# Tuning a nanobody against thiamine-phosphate pyrophosphorylase

A glutamate projects from a helix of the target, a thiamine-phosphate pyrophosphorylase from Bacillales, and the starting nanobody surrounds it with serine, tryptophan, arginine and isoleucine side chains. Nothing here has been measured: every structure and outcome comes from a structure prediction model.

Target sequence: MFDKQQLKLYFICGTQDIPEVTTIQHVLKEALSAGITMFQFREKGATALRGNDKEKLAIELLELCRAYNVPFIVNDDIELARKIDADGVHVGQDDQSVNVFATQFQDKNYWFEHK

Starting nanobody: DVQLVESGGGLVNPGGSLRLSCAASGRPVSKYSMGWFRQAPGKEREFVVAIIRTGSIIDAVSLEGRFTISRDNAKNTVYLQINSLRPEDTAVYYCASWGRRSGGGFYLGFYEMYWGQGTLVTVSS

Numbering runs sequentially along each chain, with no antibody scheme, making that glutamate Glu63. All substitutions are in the binder, and each mutant is compared with the baseline, the best design so far.

## 1. Tyr111→Phe

Tyr111→Phe is predicted to be tolerated, with no gain, so the baseline stays. Either ring at this CDR3 position rests against target Arg66, suggesting that the hydroxyl adds little. The binder also shifts, bringing its Leu108 against target Asp87.

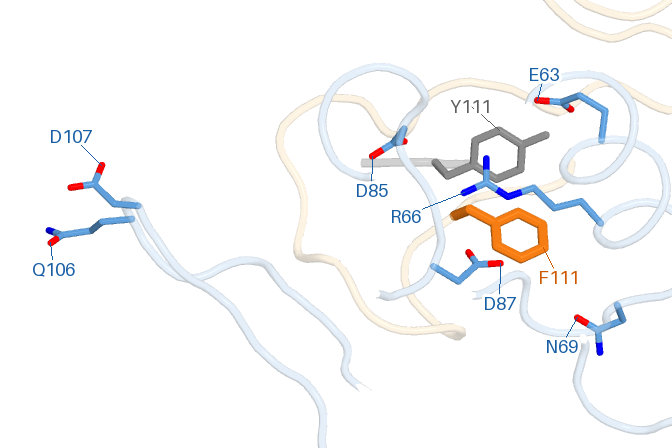
Tyr111→Phe, with the old side chain in gray, the new one in orange and target residues, including Arg66 and Asp87, in blue. Dashes in these pictures mark polar contacts in a single prediction; the discussion ignores those that don't recur across predictions.

## 2. Ile52→Thr + Arg53→Tyr + Tyr111→Phe

Ile52→Thr + Arg53→Tyr + Tyr111→Phe scores far below the baseline and is dropped. In CDR2, Ile52 originally lies against target Glu60 and Glu63. Binder Arg53 touches target Ile59, forms a salt bridge with Glu63 and hydrogen-bonds to the Ile84 backbone. The mutant cannot be placed reliably on the target, and this result alone cannot assign blame.

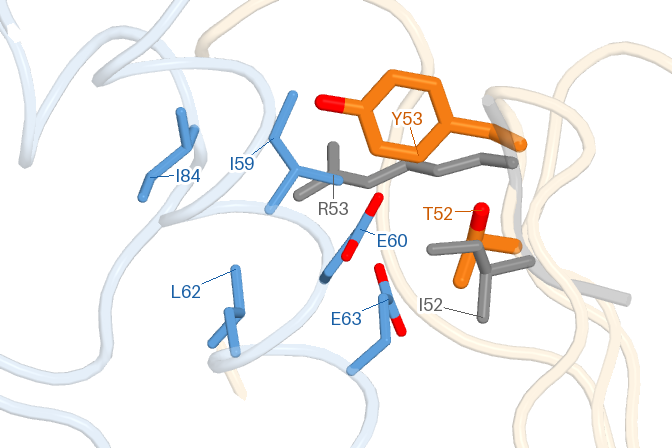
Arg53→Tyr + Ile52→Thr beside target Ile59, Glu60, Glu63 and Ile84.

## 3. Ile58→Met + Arg100→Ala + Phe106→Glu

With Ile58→Met + Arg100→Ala + Phe106→Glu, the nanobody is predicted to bind far worse. In the baseline, which stands, CDR2's Ile58 covers target Glu60, Glu63 and Leu64. In CDR3, Arg100 pairs with target Asp85, and Phe106 grazes target Asn109. No dependable complex emerges, but removing a positive charge and adding a negative one may suit this acidic surface poorly.

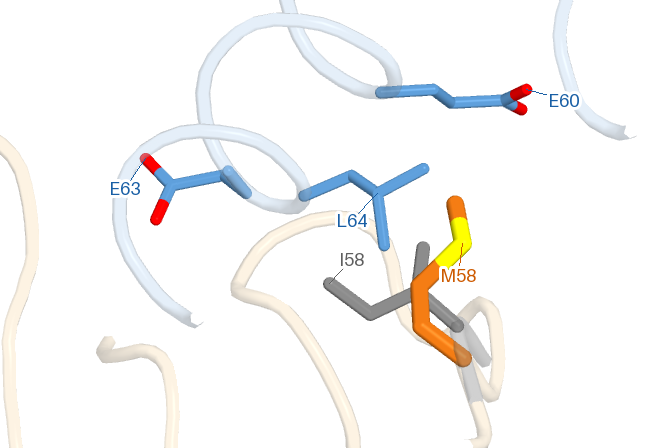
Ile58→Met with target Glu60, Glu63 and Leu64.

## 4. Arg53→Ile + Ile58→Met + Tyr111→Lys

Arg53→Ile + Ile58→Met + Tyr111→Lys is predicted to be severely damaging and is discarded. It alters CDR2's contacts around target Glu63 and replaces the ring beside target Arg66 with a positive charge. Repulsion could contribute, although the mutant's position is too uncertain to tell.

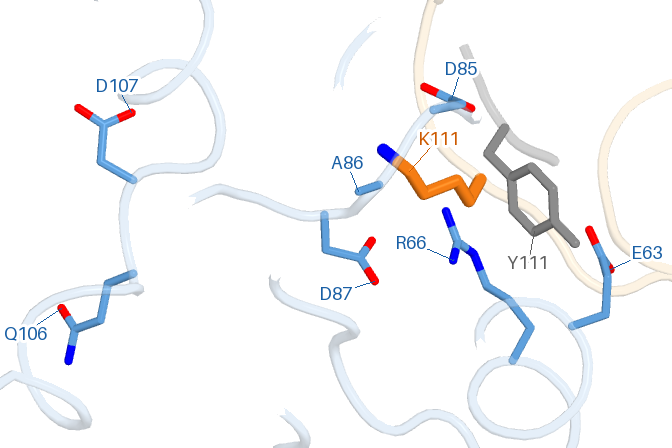
Tyr111→Lys with target Arg66, Asp85 and Asp87.

## 5. Arg53→Gln + Asp59→Trp + Trp98→His

The mutant Arg53→Gln + Asp59→Trp + Trp98→His scores far below the baseline, which is retained. Binder Arg53 and CDR3's Trp98 ordinarily make polar contacts with target Glu63, while CDR2's Asp59 forms a salt bridge with target Lys29. Neutral glutamine and tryptophan cannot reproduce charge pairs, but with no credible binding arrangement, the cause stays open.

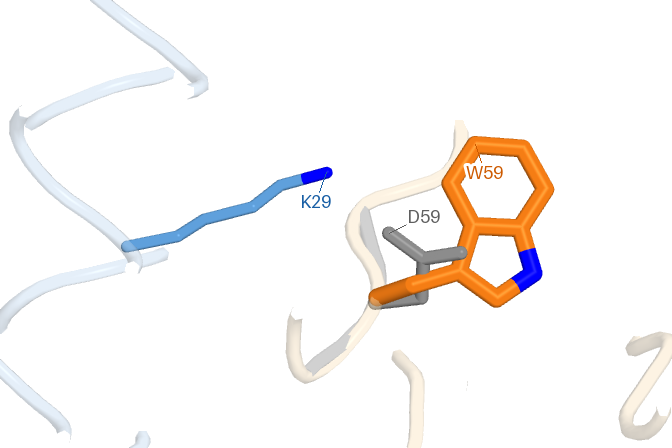
Asp59→Trp near target Lys29, with the mutant overlaid on the baseline pose.

## 6. Ser33→Thr + Tyr107→Gly + Gly109→Leu

Ser33→Thr + Tyr107→Gly + Gly109→Leu is predicted to bind better and becomes the baseline. In CDR1, threonine keeps serine's hydrogen bond to target Glu63. In CDR3, Tyr107 has no stable contact, whereas Gly107 brushes target Asp87 and Tyr110. Binder Gly109 grazes target Asp85, but Leu109 finds no steady partner. The binder repositions, yet these contacts do not explain the gain, and no substitution can be credited alone.

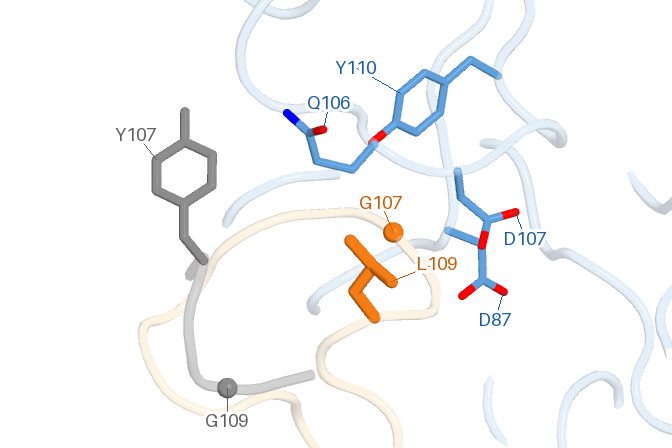
Tyr107→Gly + Gly109→Leu near target Asp87 and Tyr110, with the old binder overlaid on the new pose.

## 7. Tyr111→Phe

On the new baseline, Tyr111→Phe scores about level and is not adopted. Phenylalanine again preserves the contact with target Arg66, consistent with the ring doing the useful work.

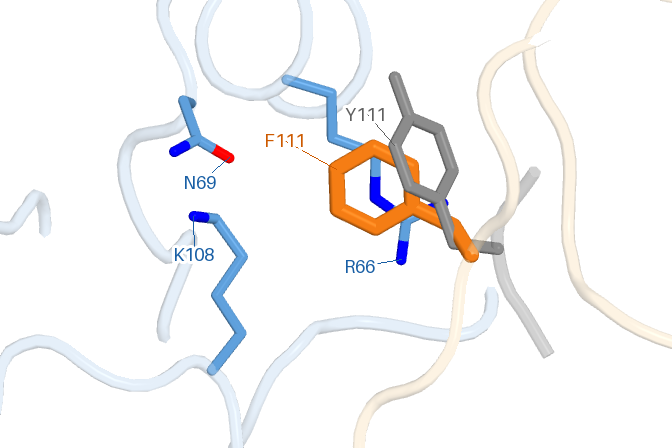
Tyr111→Phe with target Arg66, Asn69 and Lys108.

## 8. Ile52→Ala

Ile52→Ala is predicted to be highly damaging, so isoleucine stays. In this baseline it spans target Ile59, Glu60 and Glu63, and with alanine the model finds no convincing complex. Because the substitution is isolated, nonpolar bulk here probably matters. Even glutamates offer a greasy surface, through the methylene groups beneath their charged tips.

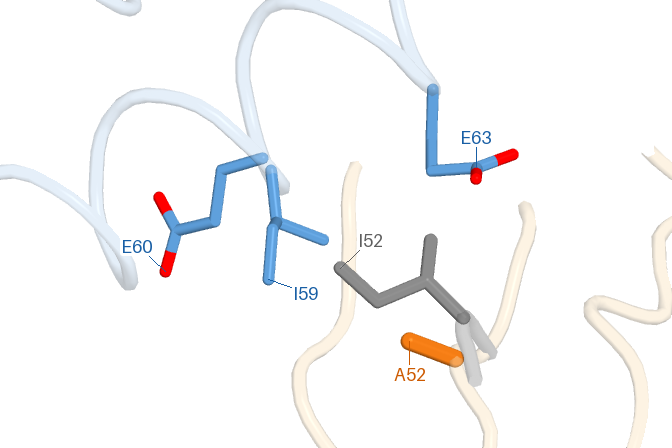
Ile52→Ala overlaid on the baseline pose, with target Ile59, Glu60 and Glu63.

## 9. Ile58→Tyr + Arg101→Tyr + Phe106→Tyr

Combining Ile58→Tyr + Arg101→Tyr + Phe106→Tyr gives a mutant predicted to bind much worse, and it is set aside. Beforehand, binder Ile58 contacts target Glu63 and Leu64, and binder Phe106 meets target Phe105. CDR3's Arg101 sits near the similarly charged target Arg66. Any relief of that repulsion is apparently outweighed, perhaps by crowding at position 58, though no trustworthy structure is available to check.

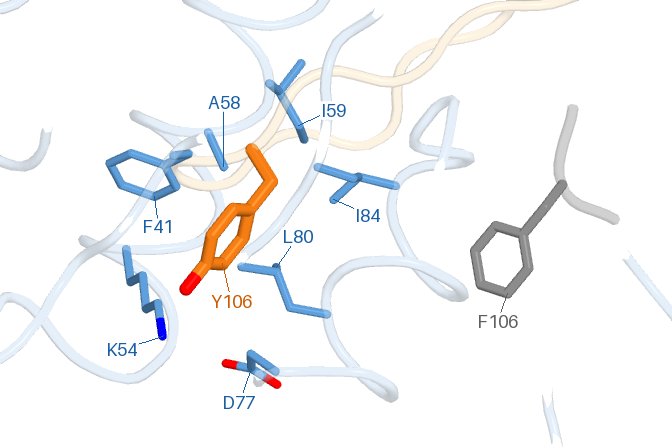
Phe106→Tyr overlaid on the baseline pose, with target residues including Phe41, Ile59, Leu80 and Ile84.

## 10. Gly105→Ser

Gly105→Ser scores below the baseline, and glycine is kept. Neither residue at this CDR3 position touches the target consistently, but the binder moves, and its Arg53 is no longer close to target Arg66. The contacts do not account for the loss. Glycine may permit a loop shape that serine disfavors.

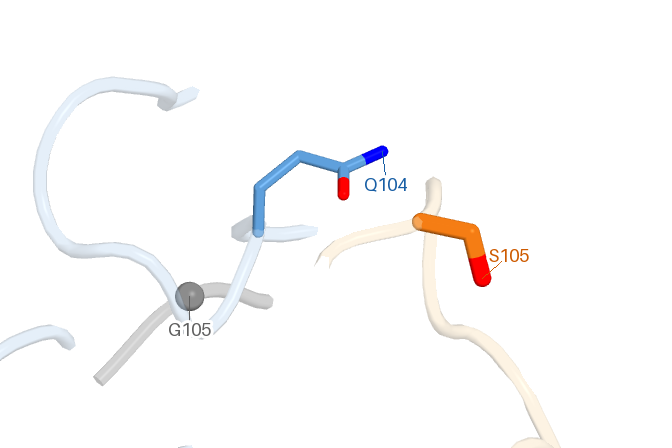
Gly105→Ser and target Gln104, with the old binder overlaid on the new pose.

## 11. Asp59→Phe + Phe106→Tyr + Leu108→Thr

Far worse binding is predicted for Asp59→Phe + Phe106→Tyr + Leu108→Thr, leaving the baseline unchanged. The substitutions remove the charge paired with target Lys29, modify the ring against target Phe105 and shorten a side chain that skims target Asp87. The new contacts cannot be established. Both mutants lacking binder Asp59 fare badly, hinting that its salt bridge helps, but neither isolates it.

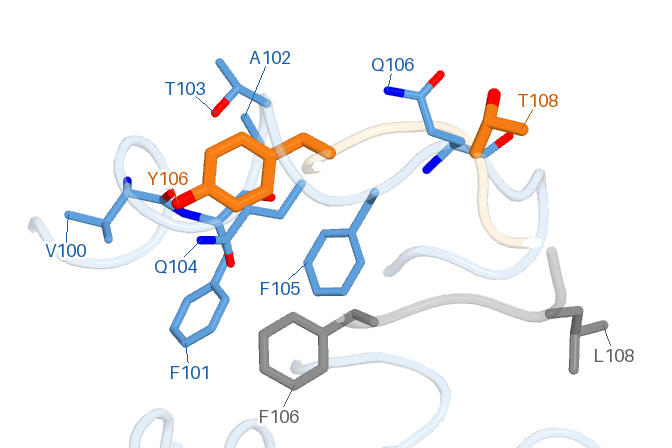
Phe106→Tyr + Leu108→Thr overlaid on the baseline pose, with target Val100 through Gln106.

## 12. Phe110→Asn

Phe110→Asn is predicted to be advantageous and is carried into the baseline. The CDR3 phenylalanine has no lasting target contact. With asparagine, the binder settles differently, and this position makes backbone hydrogen bonds with target Arg66 and Asp87. A small polar residue plausibly lets the loop approach this charged patch more closely.

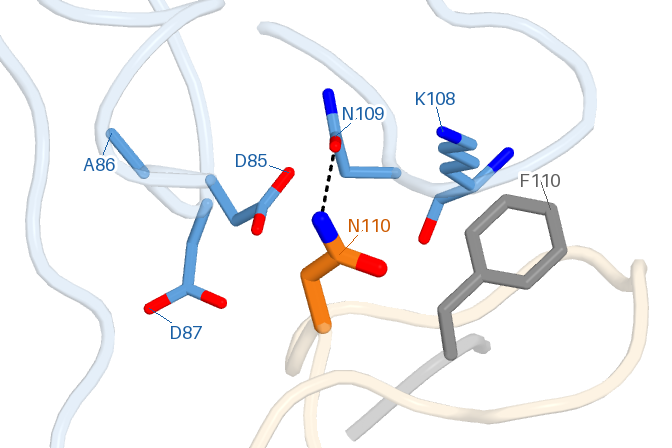
Phe110→Asn near target Asp85, Ala86 and Asp87, with the old binder overlaid on the new pose.

## 13. Tyr111→Phe

In this setting, Tyr111→Phe is predicted to be neutral, and tyrosine remains. Tyrosine now hydrogen-bonds to target Asn69 and the Arg66 backbone, besides lying against Arg66. Phenylalanine keeps only the packing, and framework Phe47 loses touch with target Leu64. Those hydrogen bonds seem to add little, perhaps because water can substitute for them.

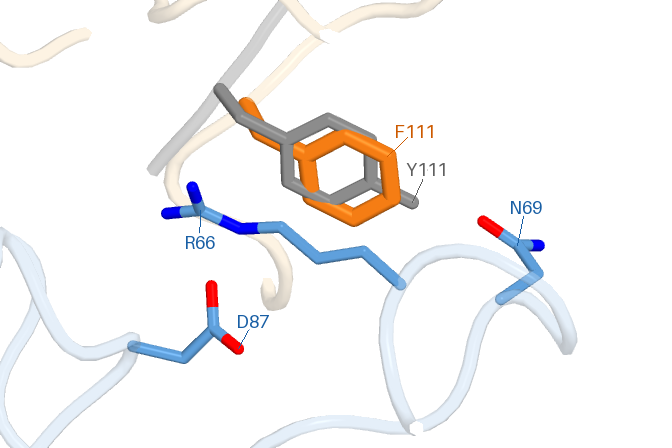
Tyr111→Phe with target Arg66, Asn69 and Asp87.

## 14. Ile58→Asn + Gly107→Lys + Tyr111→Ser

Ile58→Asn + Gly107→Lys + Tyr111→Ser scores far below the baseline and goes no further. Small polar residues replace the isoleucine against target Glu63 and Leu64 and the ring against target Arg66. Lysine arrives where glycine lightly touches target Lys108 and Tyr110. Lost packing and charge repulsion are both plausible, but the mutant has no well-defined placement.

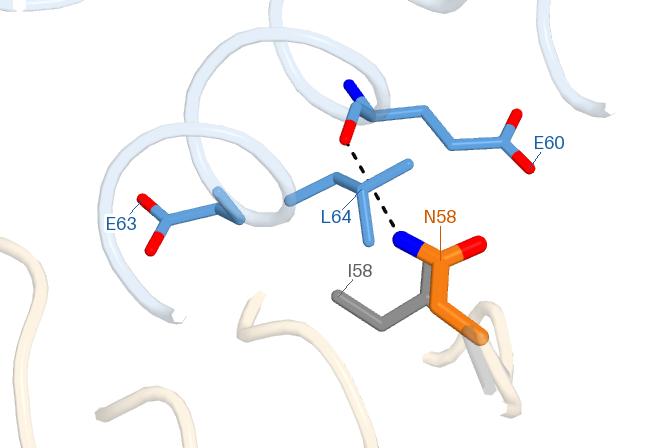
Ile58→Asn with target Glu60, Glu63 and Leu64.

## 15. Gly107→Phe + Leu109→Gly + Asn110→Phe

The mutant Gly107→Phe + Leu109→Gly + Asn110→Phe is predicted to bind worse and is not kept. In the baseline, binder Leu109 now nestles against target Pro71 and Asp87. Glycine loses this packing, and Phe110 loses asparagine's backbone hydrogen bonds. Position 107 trades faint contact with target Lys108 and Tyr110 for faint contact with Gln104 and Phe105.

As the binder shifts, its Ile52 gains target Ile59, while its Tyr111 loses the bond to target Asn69. A looser CDR3 is the likely explanation, in keeping with mutant 12.

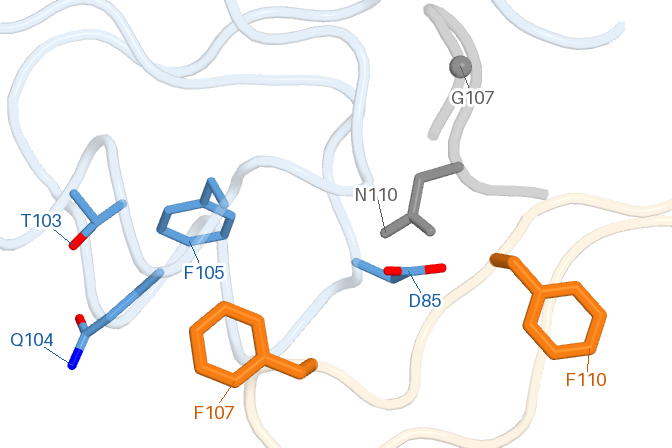
Gly107→Phe + Asn110→Phe with target Asp85, Gln104 and Phe105, the old binder overlaid on the new pose.

## 16. Arg53→Tyr

Arg53→Tyr is predicted to be tolerated, scoring about level, so the baseline holds. Tyrosine lies against target Ile59 and Glu63, giving up arginine's salt bridge and its bond to the Ile84 backbone, but also removing a positive charge near target Arg66. Binder Ser56 gains a hydrogen bond to target Glu60, while binder Arg100 and Asn110 lose their polar links to target Asp85 and Asp87, respectively.

These changes may roughly cancel. In hindsight, Ile52→Thr is the likeliest culprit in mutant 2, although that baseline differs.

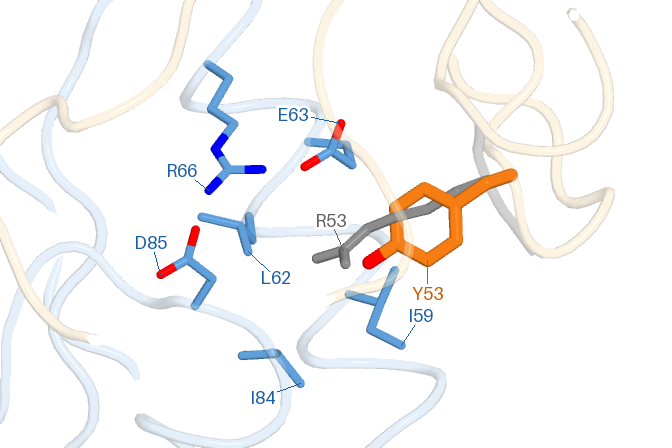
Arg53→Tyr with target Ile59, Glu63, Arg66 and Ile84.

## What this target wants

The best design overall is mutant 12, which carries Ser33→Thr + Tyr107→Gly + Gly109→Leu + Phe110→Asn. It is predicted to bind better than the starting nanobody, and its interface is modelled with confidence.

Final nanobody: DVQLVESGGGLVNPGGSLRLSCAASGRPVSKYTMGWFRQAPGKEREFVVAIIRTGSIIDAVSLEGRFTISRDNAKNTVYLQINSLRPEDTAVYYCASWGRRSGGGFGLLNYEMYWGQGTLVTVSS

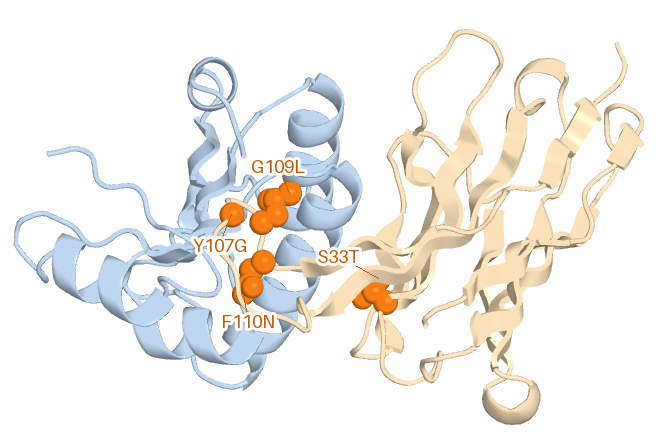
The final complex, with the target in pale blue, the binder in pale orange and side chains that differ from the start as orange spheres.

The predictions favor a binder that surrounds target Glu63 with hydrogen-bond donors, here Thr33 and Trp98, and covers the helix with nonpolar side chains. The evidence is clearest for binder Ile52, while Ile58 is only ever changed in combination. Framework Phe37 and Phe47 extend the cover to target Ala67, though neither is tested. Binder position 53 accepts arginine or tyrosine.

In CDR3, the predictions favor glycine at 105, asparagine over phenylalanine at 110, and either tyrosine or phenylalanine at 111 against target Arg66. Binder Gly107 and Leu109 are supported only as part of a group.

The substitutions to avoid are shrinking binder Ile52 and putting serine at 105. Combinations that replace binder Ile58, remove the ring at 111, or strip the charge from Asp59 or Arg100, which pair with target Lys29 and Asp85, are also predicted to bind far worse.